# Designing a nanobody against an acyl-CoA thioesterase

The target is an acyl-CoA thioesterase, an enzyme that splits acyl-CoA into a free acid and coenzyme A. The site is a patch where two loop regions lie alongside a few strands, mixing greasy side chains with charged ones.

Target sequence: MNLWFRMIRVIIRALLGRKLDPLGLSVVHFRVWPHDLDVNMHMNNGRYLTLMDLGRLDLMIRTGMGRLLLRERWMPIAASAMIRFRKPLLPFQRFRLETRVLCWDEKWFFLEQKLVQGDRTVSVALLKGCMRVSGGHVPPSDIFEKVTGRAHPAPEMPETVQRWVEAEDAVKEQV

Starting nanobody: EVQLVESGGGLVQAGGSLRLSCVASGIITNKTVLAWYRQPPGNERDWVATIHKDNTYYADSVKGRFTVSRDNAKNTLYLQMNSLEPEDTATYYCWDHNRNIWGQGTLVTVSS

Structure prediction before any mutation:
Amino acid sequence: MNLWFRMIRVIIRALLGRKLDPLGLSVVHFRVWPHDLDVNMHMNNGRYLTLMDLGRLDLMIRTGMGRLLLRERWMPIAASAMIRFRKPLLPFQRFRLETRVLCWDEKWFFLEQKLVQGDRTVSVALLKGCMRVSGGHVPPSDIFEKVTGRAHPAPEMPETVQRWVEAEDAVKEQV
Amino acid sequence: EVQLVESGGGLVQAGGSLRLSCVASGIITNKTVLAWYRQPPGNERDWVATIHKDNTYYADSVKGRFTVSRDNAKNTLYLQMNSLEPEDTATYYCWDHNRNIWGQGTLVTVSS
């Protein structure tokens, strides 16, 4: 129930909010509620991922990408994620979720999502995703060009993303 | 550790102009994605402008009035603000997307 209200609030705020550059920083504010908690009275680890979906939703709406996806019937796919939990979130604590596109290649978007309290990073995630169509994918460069009306070159891939992709490839090779 | 320091803020009359500077302690290049954000009193930070390579992007509220530019030789990002309105009153921050670092901000106050 609370996640339903969170989603609606995020959608409305994003639709009424100011536009964001596709490489900009999306910020969404949340509070820890009792139904977010595990048996140790800390935020459930799975809940972090569900809240992160809302951050990407804010980013897509505020960049104009969400409207483009609906019009073109493109499917956003999260292919892989890595999450590092640094500090627990306690009942009723406020926090913010920061979401940004780090870079992209010919198929994949790479995003960073951070949960933050004040100056403290609570958790960090890397996410790899793409936009699917029938029989393939939409290159990120085409998406960003359509959204901005002009070429939008990709930022350099950070070393952290490069190393993560290598680790992900190693996992795919396991029996 | 790279740091960003904004300067050039102050009090200005509506219709006036200011030029903000953001100096980086590390090297910036055309590959560095740099942006200006602003935080009005009691509000969230709002995106203002972005520069990457030869491309500039602006929020609708500042299009035609603000110009973002950089001088890579001086490791400096600029924001030229013209035709200022009271709604432009905010603390202005520069942001290095590549390093995910923020400056400490410079206050701009536009009086009516």

Residues are numbered sequentially along each chain, rather than by an antibody scheme. All structures and shifts in binding here are computed, and none has been checked by experiment. Each trial mutates the template, the best design so far, and is compared with it.

## Around the target's L23 and P155

The first trial pairs V33T in CDR1 with T56E in CDR2, and predicted binding is about the same, so the template stays. The binder's V33 rests against the target's L23 and P155, whereas the more polar threonine only grazes L23. E56 gains a backbone hydrogen bond to the target's R150, but the binder's Y57 loses its bond to the target's A151. Gains and losses may cancel.

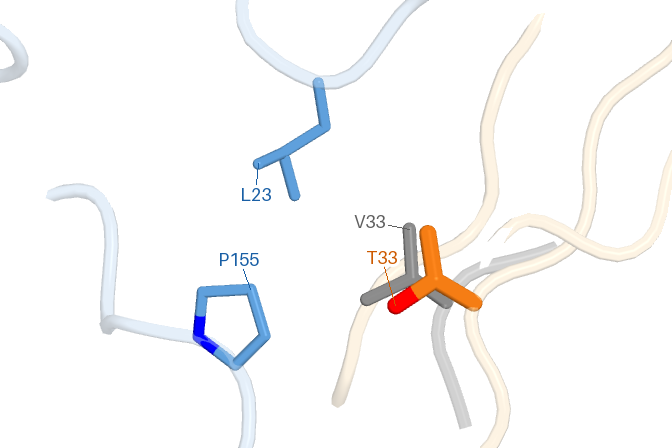
V33T near the target's L23 and P155, with the old side chain gray, the new one orange and target residues blue. Only one of the repeated predictions is pictured each time, with dashes for its possible hydrogen bonds; the discussion ignores those that don't recur across predictions.

H97F and N100D, both in CDR3, are predicted to bind better and give a new template. Phenylalanine gives up histidine's hydrogen bond to the target's V101 backbone, but keeps the greasy contacts with L23, L102 and P155 and a backbone bond to R100. The binder's D100 adds a salt bridge to the target's K114, despite the like-charged E112 nearby. Either mutation could account for the gain.

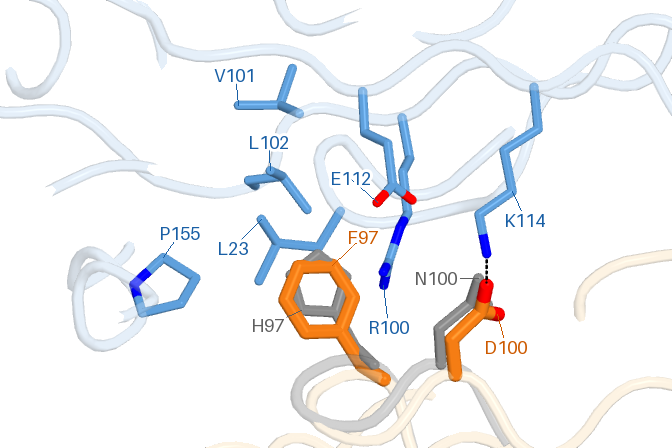
H97F and N100D among the target's L23, R100, L102, E112, K114 and P155.

With F97M alone, the design is predicted to bind worse, and F97 stays. Methionine still reaches the target's P155 but loses L23 and L102. A flexible chain apparently fills this hydrophobic spot less well than a flat ring.

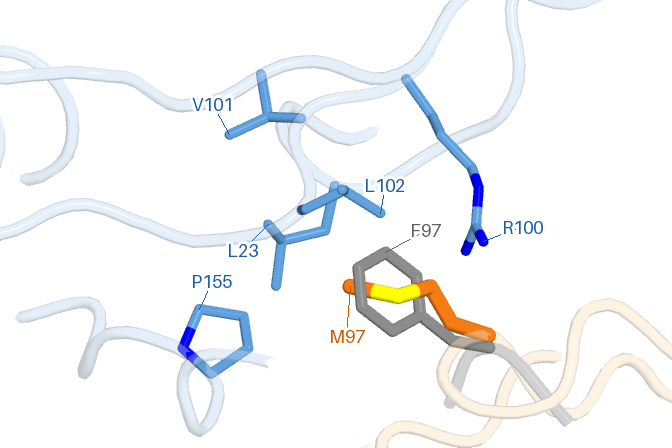
F97M beside the target's L23, L102 and P155.

## CDR2 and the target's P153

K53R is predicted to bind better and joins the template. Both lysine and arginine lie against the target's P153, so the contacts do not explain the improvement.

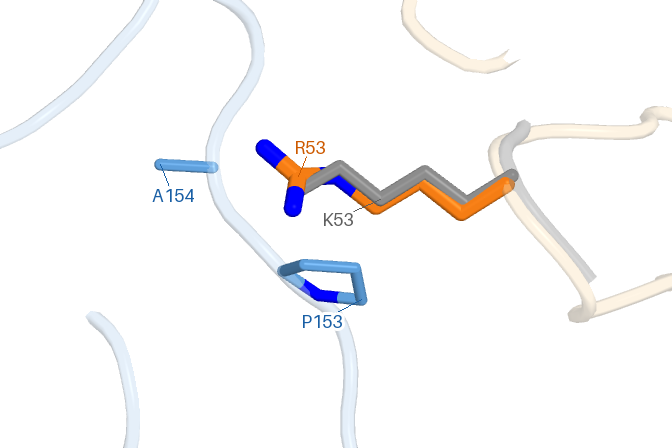
K53R next to the target's P153 and A154.

The next trial combines V33L and N55E, which are predicted to bind worse and are dropped. Leucine touches the target's L23 but loses P155. E55 forms a salt bridge with the target's R150, replacing asparagine's faint contacts with A151 and P153, while the binder's H52 and Y57 lose their hydrogen bonds to that loop's backbone. A new salt bridge does not guarantee a net gain.

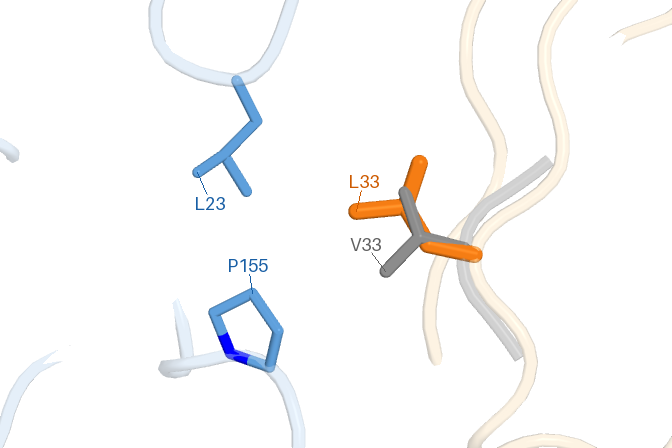
V33L beside the target's L23 and P155.

## CDR3 and the target's strands

T56N with F97K is predicted to bind far worse, leaving the template unchanged. Position 56 keeps its backbone bond to the target's R150. K97 hydrogen-bonds to the backbone of the target's L23 and V101 but loses the ring's contacts with L102 and P155, and the binder's K31 loses its salt bridge to the target's E156. Putting a charge among greasy residues is a likely cost.

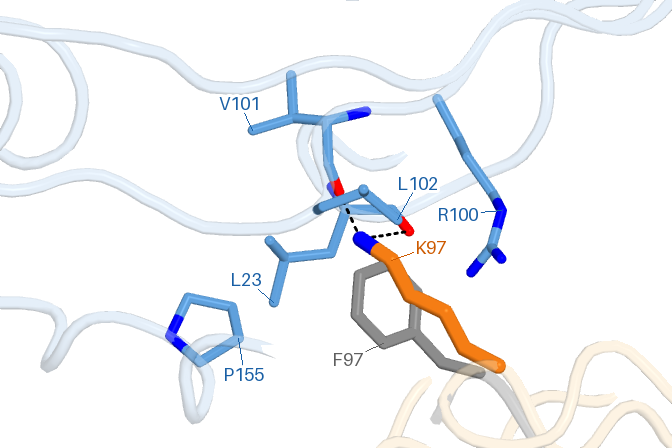
F97K among the target's L23, V101, L102 and P155.

F97K with D100K is also predicted to bind far worse and is set aside. The complex cannot be modelled reliably, so the new contacts are unknown. The mutations remove the ring and swap the acid that paired with the target's K114 for a positive charge, which could repel both K114 and the target's R100.

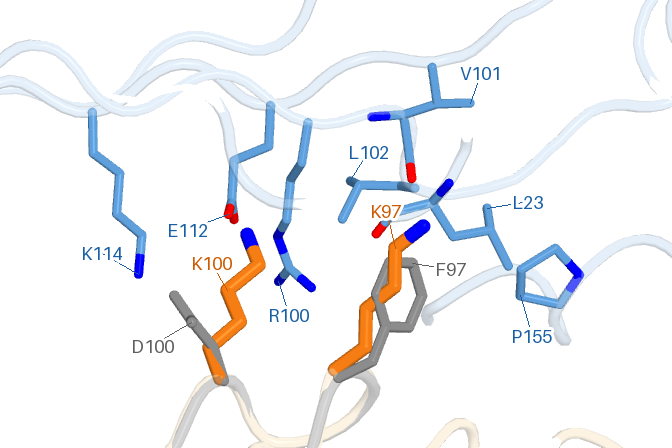
F97K and D100K, laid onto the template's pose, near the target's L102, R100 and K114.

## Between the target's D21 and H152

T50R and N55G, both in CDR2, are predicted to bind better and are carried forward. T50 hardly reaches the target's D21. The longer arginine forms a salt bridge with it, lies against L23 and hydrogen-bonds to H152, linking the target's two loop regions. G55 only brushes the target's R150, while the binder's D54 settles against P153 and its V33 loses contact with L23 and P155. Arginine is the more obvious contributor, though glycine may help the loop adjust.

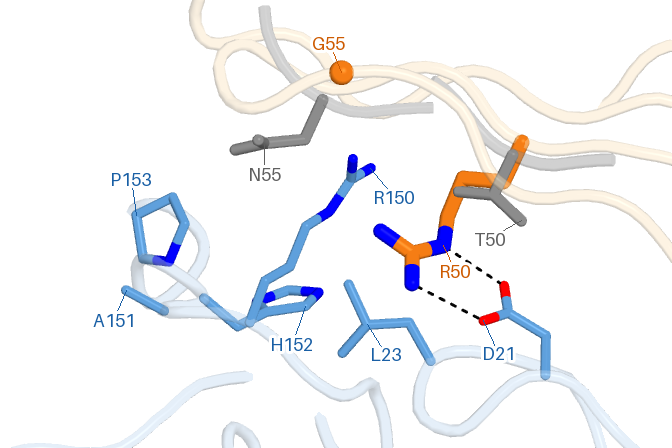
T50R and N55G with the target's D21, L23, R150, H152 and P153.

Combining K31R with R50T gives a design predicted to bind worse, so neither is kept. R31 preserves the salt bridge to the target's E156, though with less close packing. T50 touches the target's D21 but cannot supply the salt bridge, and the L23 and H152 contacts go too.

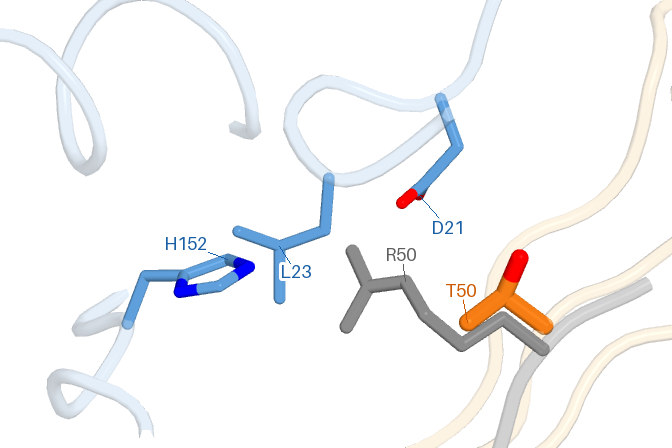
R50T beside the target's D21, L23 and H152.

R50T and Y57F together are likewise predicted to bind worse, and the template holds. Position 50 sheds the same contacts. F57 still lies against the target's T148, R150 and H152, but without a hydroxyl it loses the hydrogen bond to R150. The shared R50T is a plausible cause in both trials.

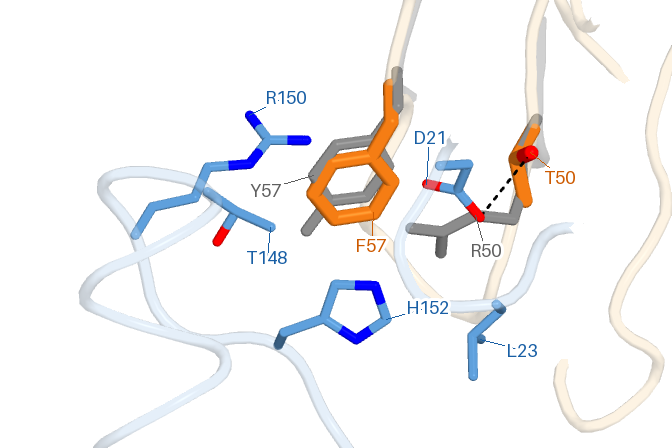
Y57F and R50T with the target's D21, L23, T148, R150 and H152.

## The CDR3 rings

W95D with F97W is predicted to bind far worse and is discarded, with no trustworthy placement on the target. In the template, W95 covers the target's G24, L25 and R100. Aspartate offers little of that broad surface, and tryptophan may crowd position 97, but the two effects cannot be separated.

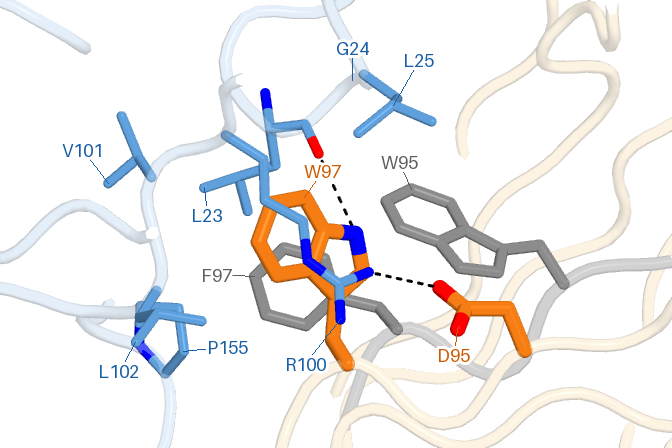
W95D and F97W near the target's L23, G24, L25, R100 and L102.

## Along the CDR2 loop

R53M leaves predicted binding essentially unchanged, and R53 stays. Methionine rests on the target's P153 just as arginine does, which suggests that positive charge is not required here.

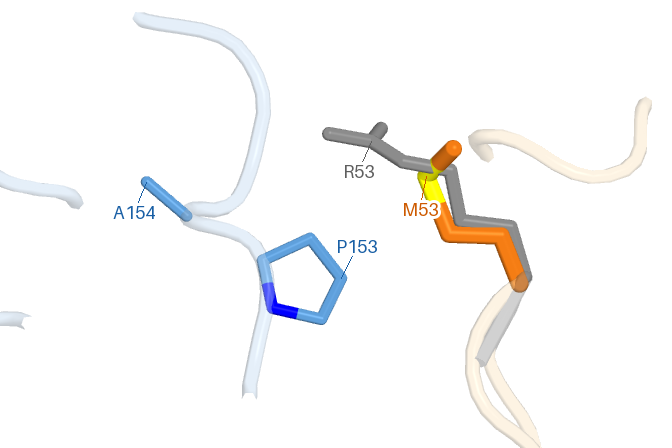
R53M next to the target's P153 and A154.

R50K plus G55Y is predicted to bind far worse and is not adopted. Lysine keeps the links to the target's D21 and H152 but loses L23. The bulky Y55 presses against the target's A151 and P153, while the binder's D54 leaves P153 and its Y37 loses a hydrogen bond to the target's L25 backbone. The added ring may be disturbing the wider fit.

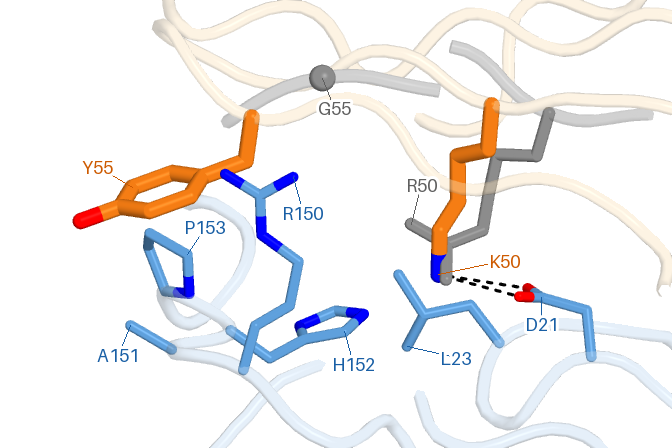
R50K and G55Y with the target's D21, L23, A151, H152 and P153.

For R50K with D54G, predicted binding is again far worse, and the template stands. K50 once more misses the target's L23. Glycine removes D54's salt bridge to the target's R150 and most of its contact with P153. Keeping a positive charge at position 50 is not enough to protect either lysine variant.

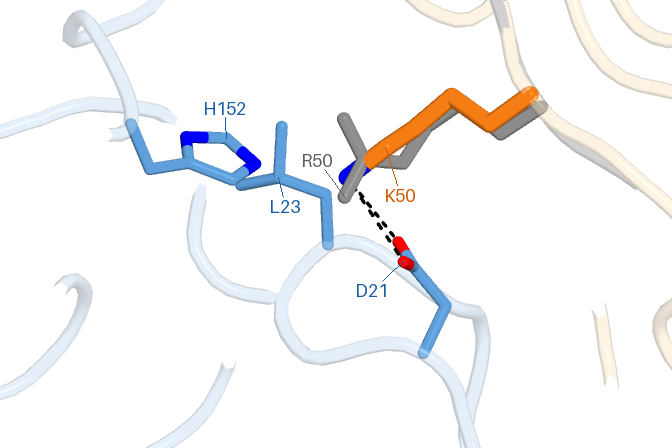
R50K beside the target's D21, L23 and H152.

## The surfaces flanking the target's L23

R50T and F97H, which restore the starting residues, are predicted to bind worse and are dropped. Histidine keeps the ring contacts and regains the bond to the target's V101 backbone. However, T50 gives up arginine's links to the target's L23 and H152 and its salt bridge to D21, and the binder's K31 parts from the target's E156.

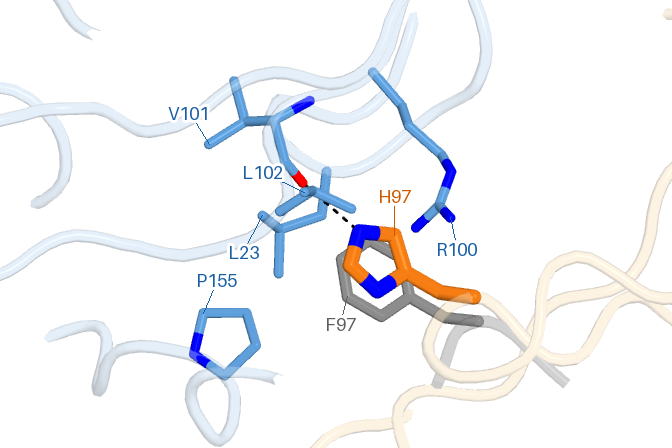
F97H among the target's L23, V101, L102 and P155.

F97D on its own is predicted to bind far worse, so F97 remains. No dependable model of the complex emerges. A small, charged side chain is presumably a poor substitute for a ring against the target's L23, L102 and P155.

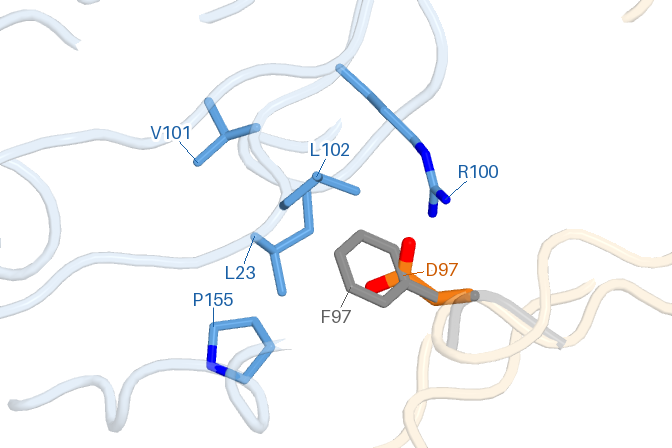
F97D, laid onto the template's pose, near the target's L23, L102 and P155.

## What this target wants

The best design carries T50R, K53R, N55G, H97F and N100D. It is predicted to bind far better than the starting nanobody, with a confidently modelled interface.

Final nanobody: EVQLVESGGGLVQAGGSLRLSCVASGIITNKTVLAWYRQPPGNERDWVARIHRDGTYYADSVKGRFTVSRDNAKNTLYLQMNSLEPEDTATYYCWDFNRDIWGQGTLVTVSS

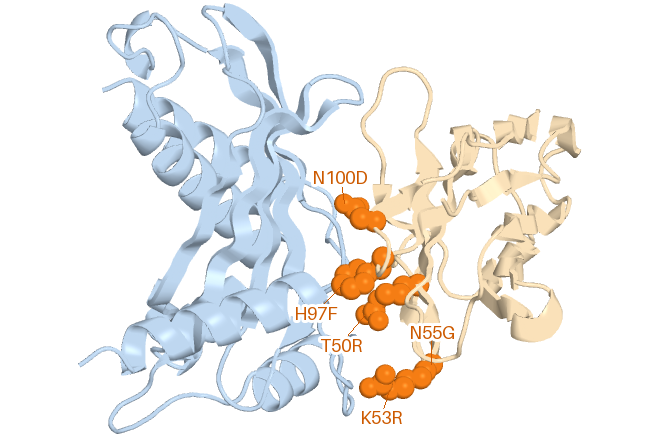
The whole final complex, with the target pale blue, the binder pale orange and side chains that differ from the start as orange spheres.

The predictions favor aromatic rings in CDR3: F97 against the target's L23, L102 and P155, and W95 over G24, L25 and R100. Phenylalanine at 97 has the most direct support, since methionine and aspartate each do worse alone. The favored designs also have D100, an acid within reach of the target's K114 and R100.

In CDR2, they favor arginine at 50, spanning the target's D21, L23 and H152, together with glycine at 55, although neither is tested alone. D54 and Y57 hold the target's R150, and position 53 accepts arginine or methionine against P153. Around the edges, the binder's K31 and D46 pair with the target's E156 and R18.

The modelled results argue against a charge at 97. More tentatively, because the mutations come in pairs, they argue against threonine or lysine at 50, a bulky ring at 55, and giving up W95 or the acids at 54 and 100.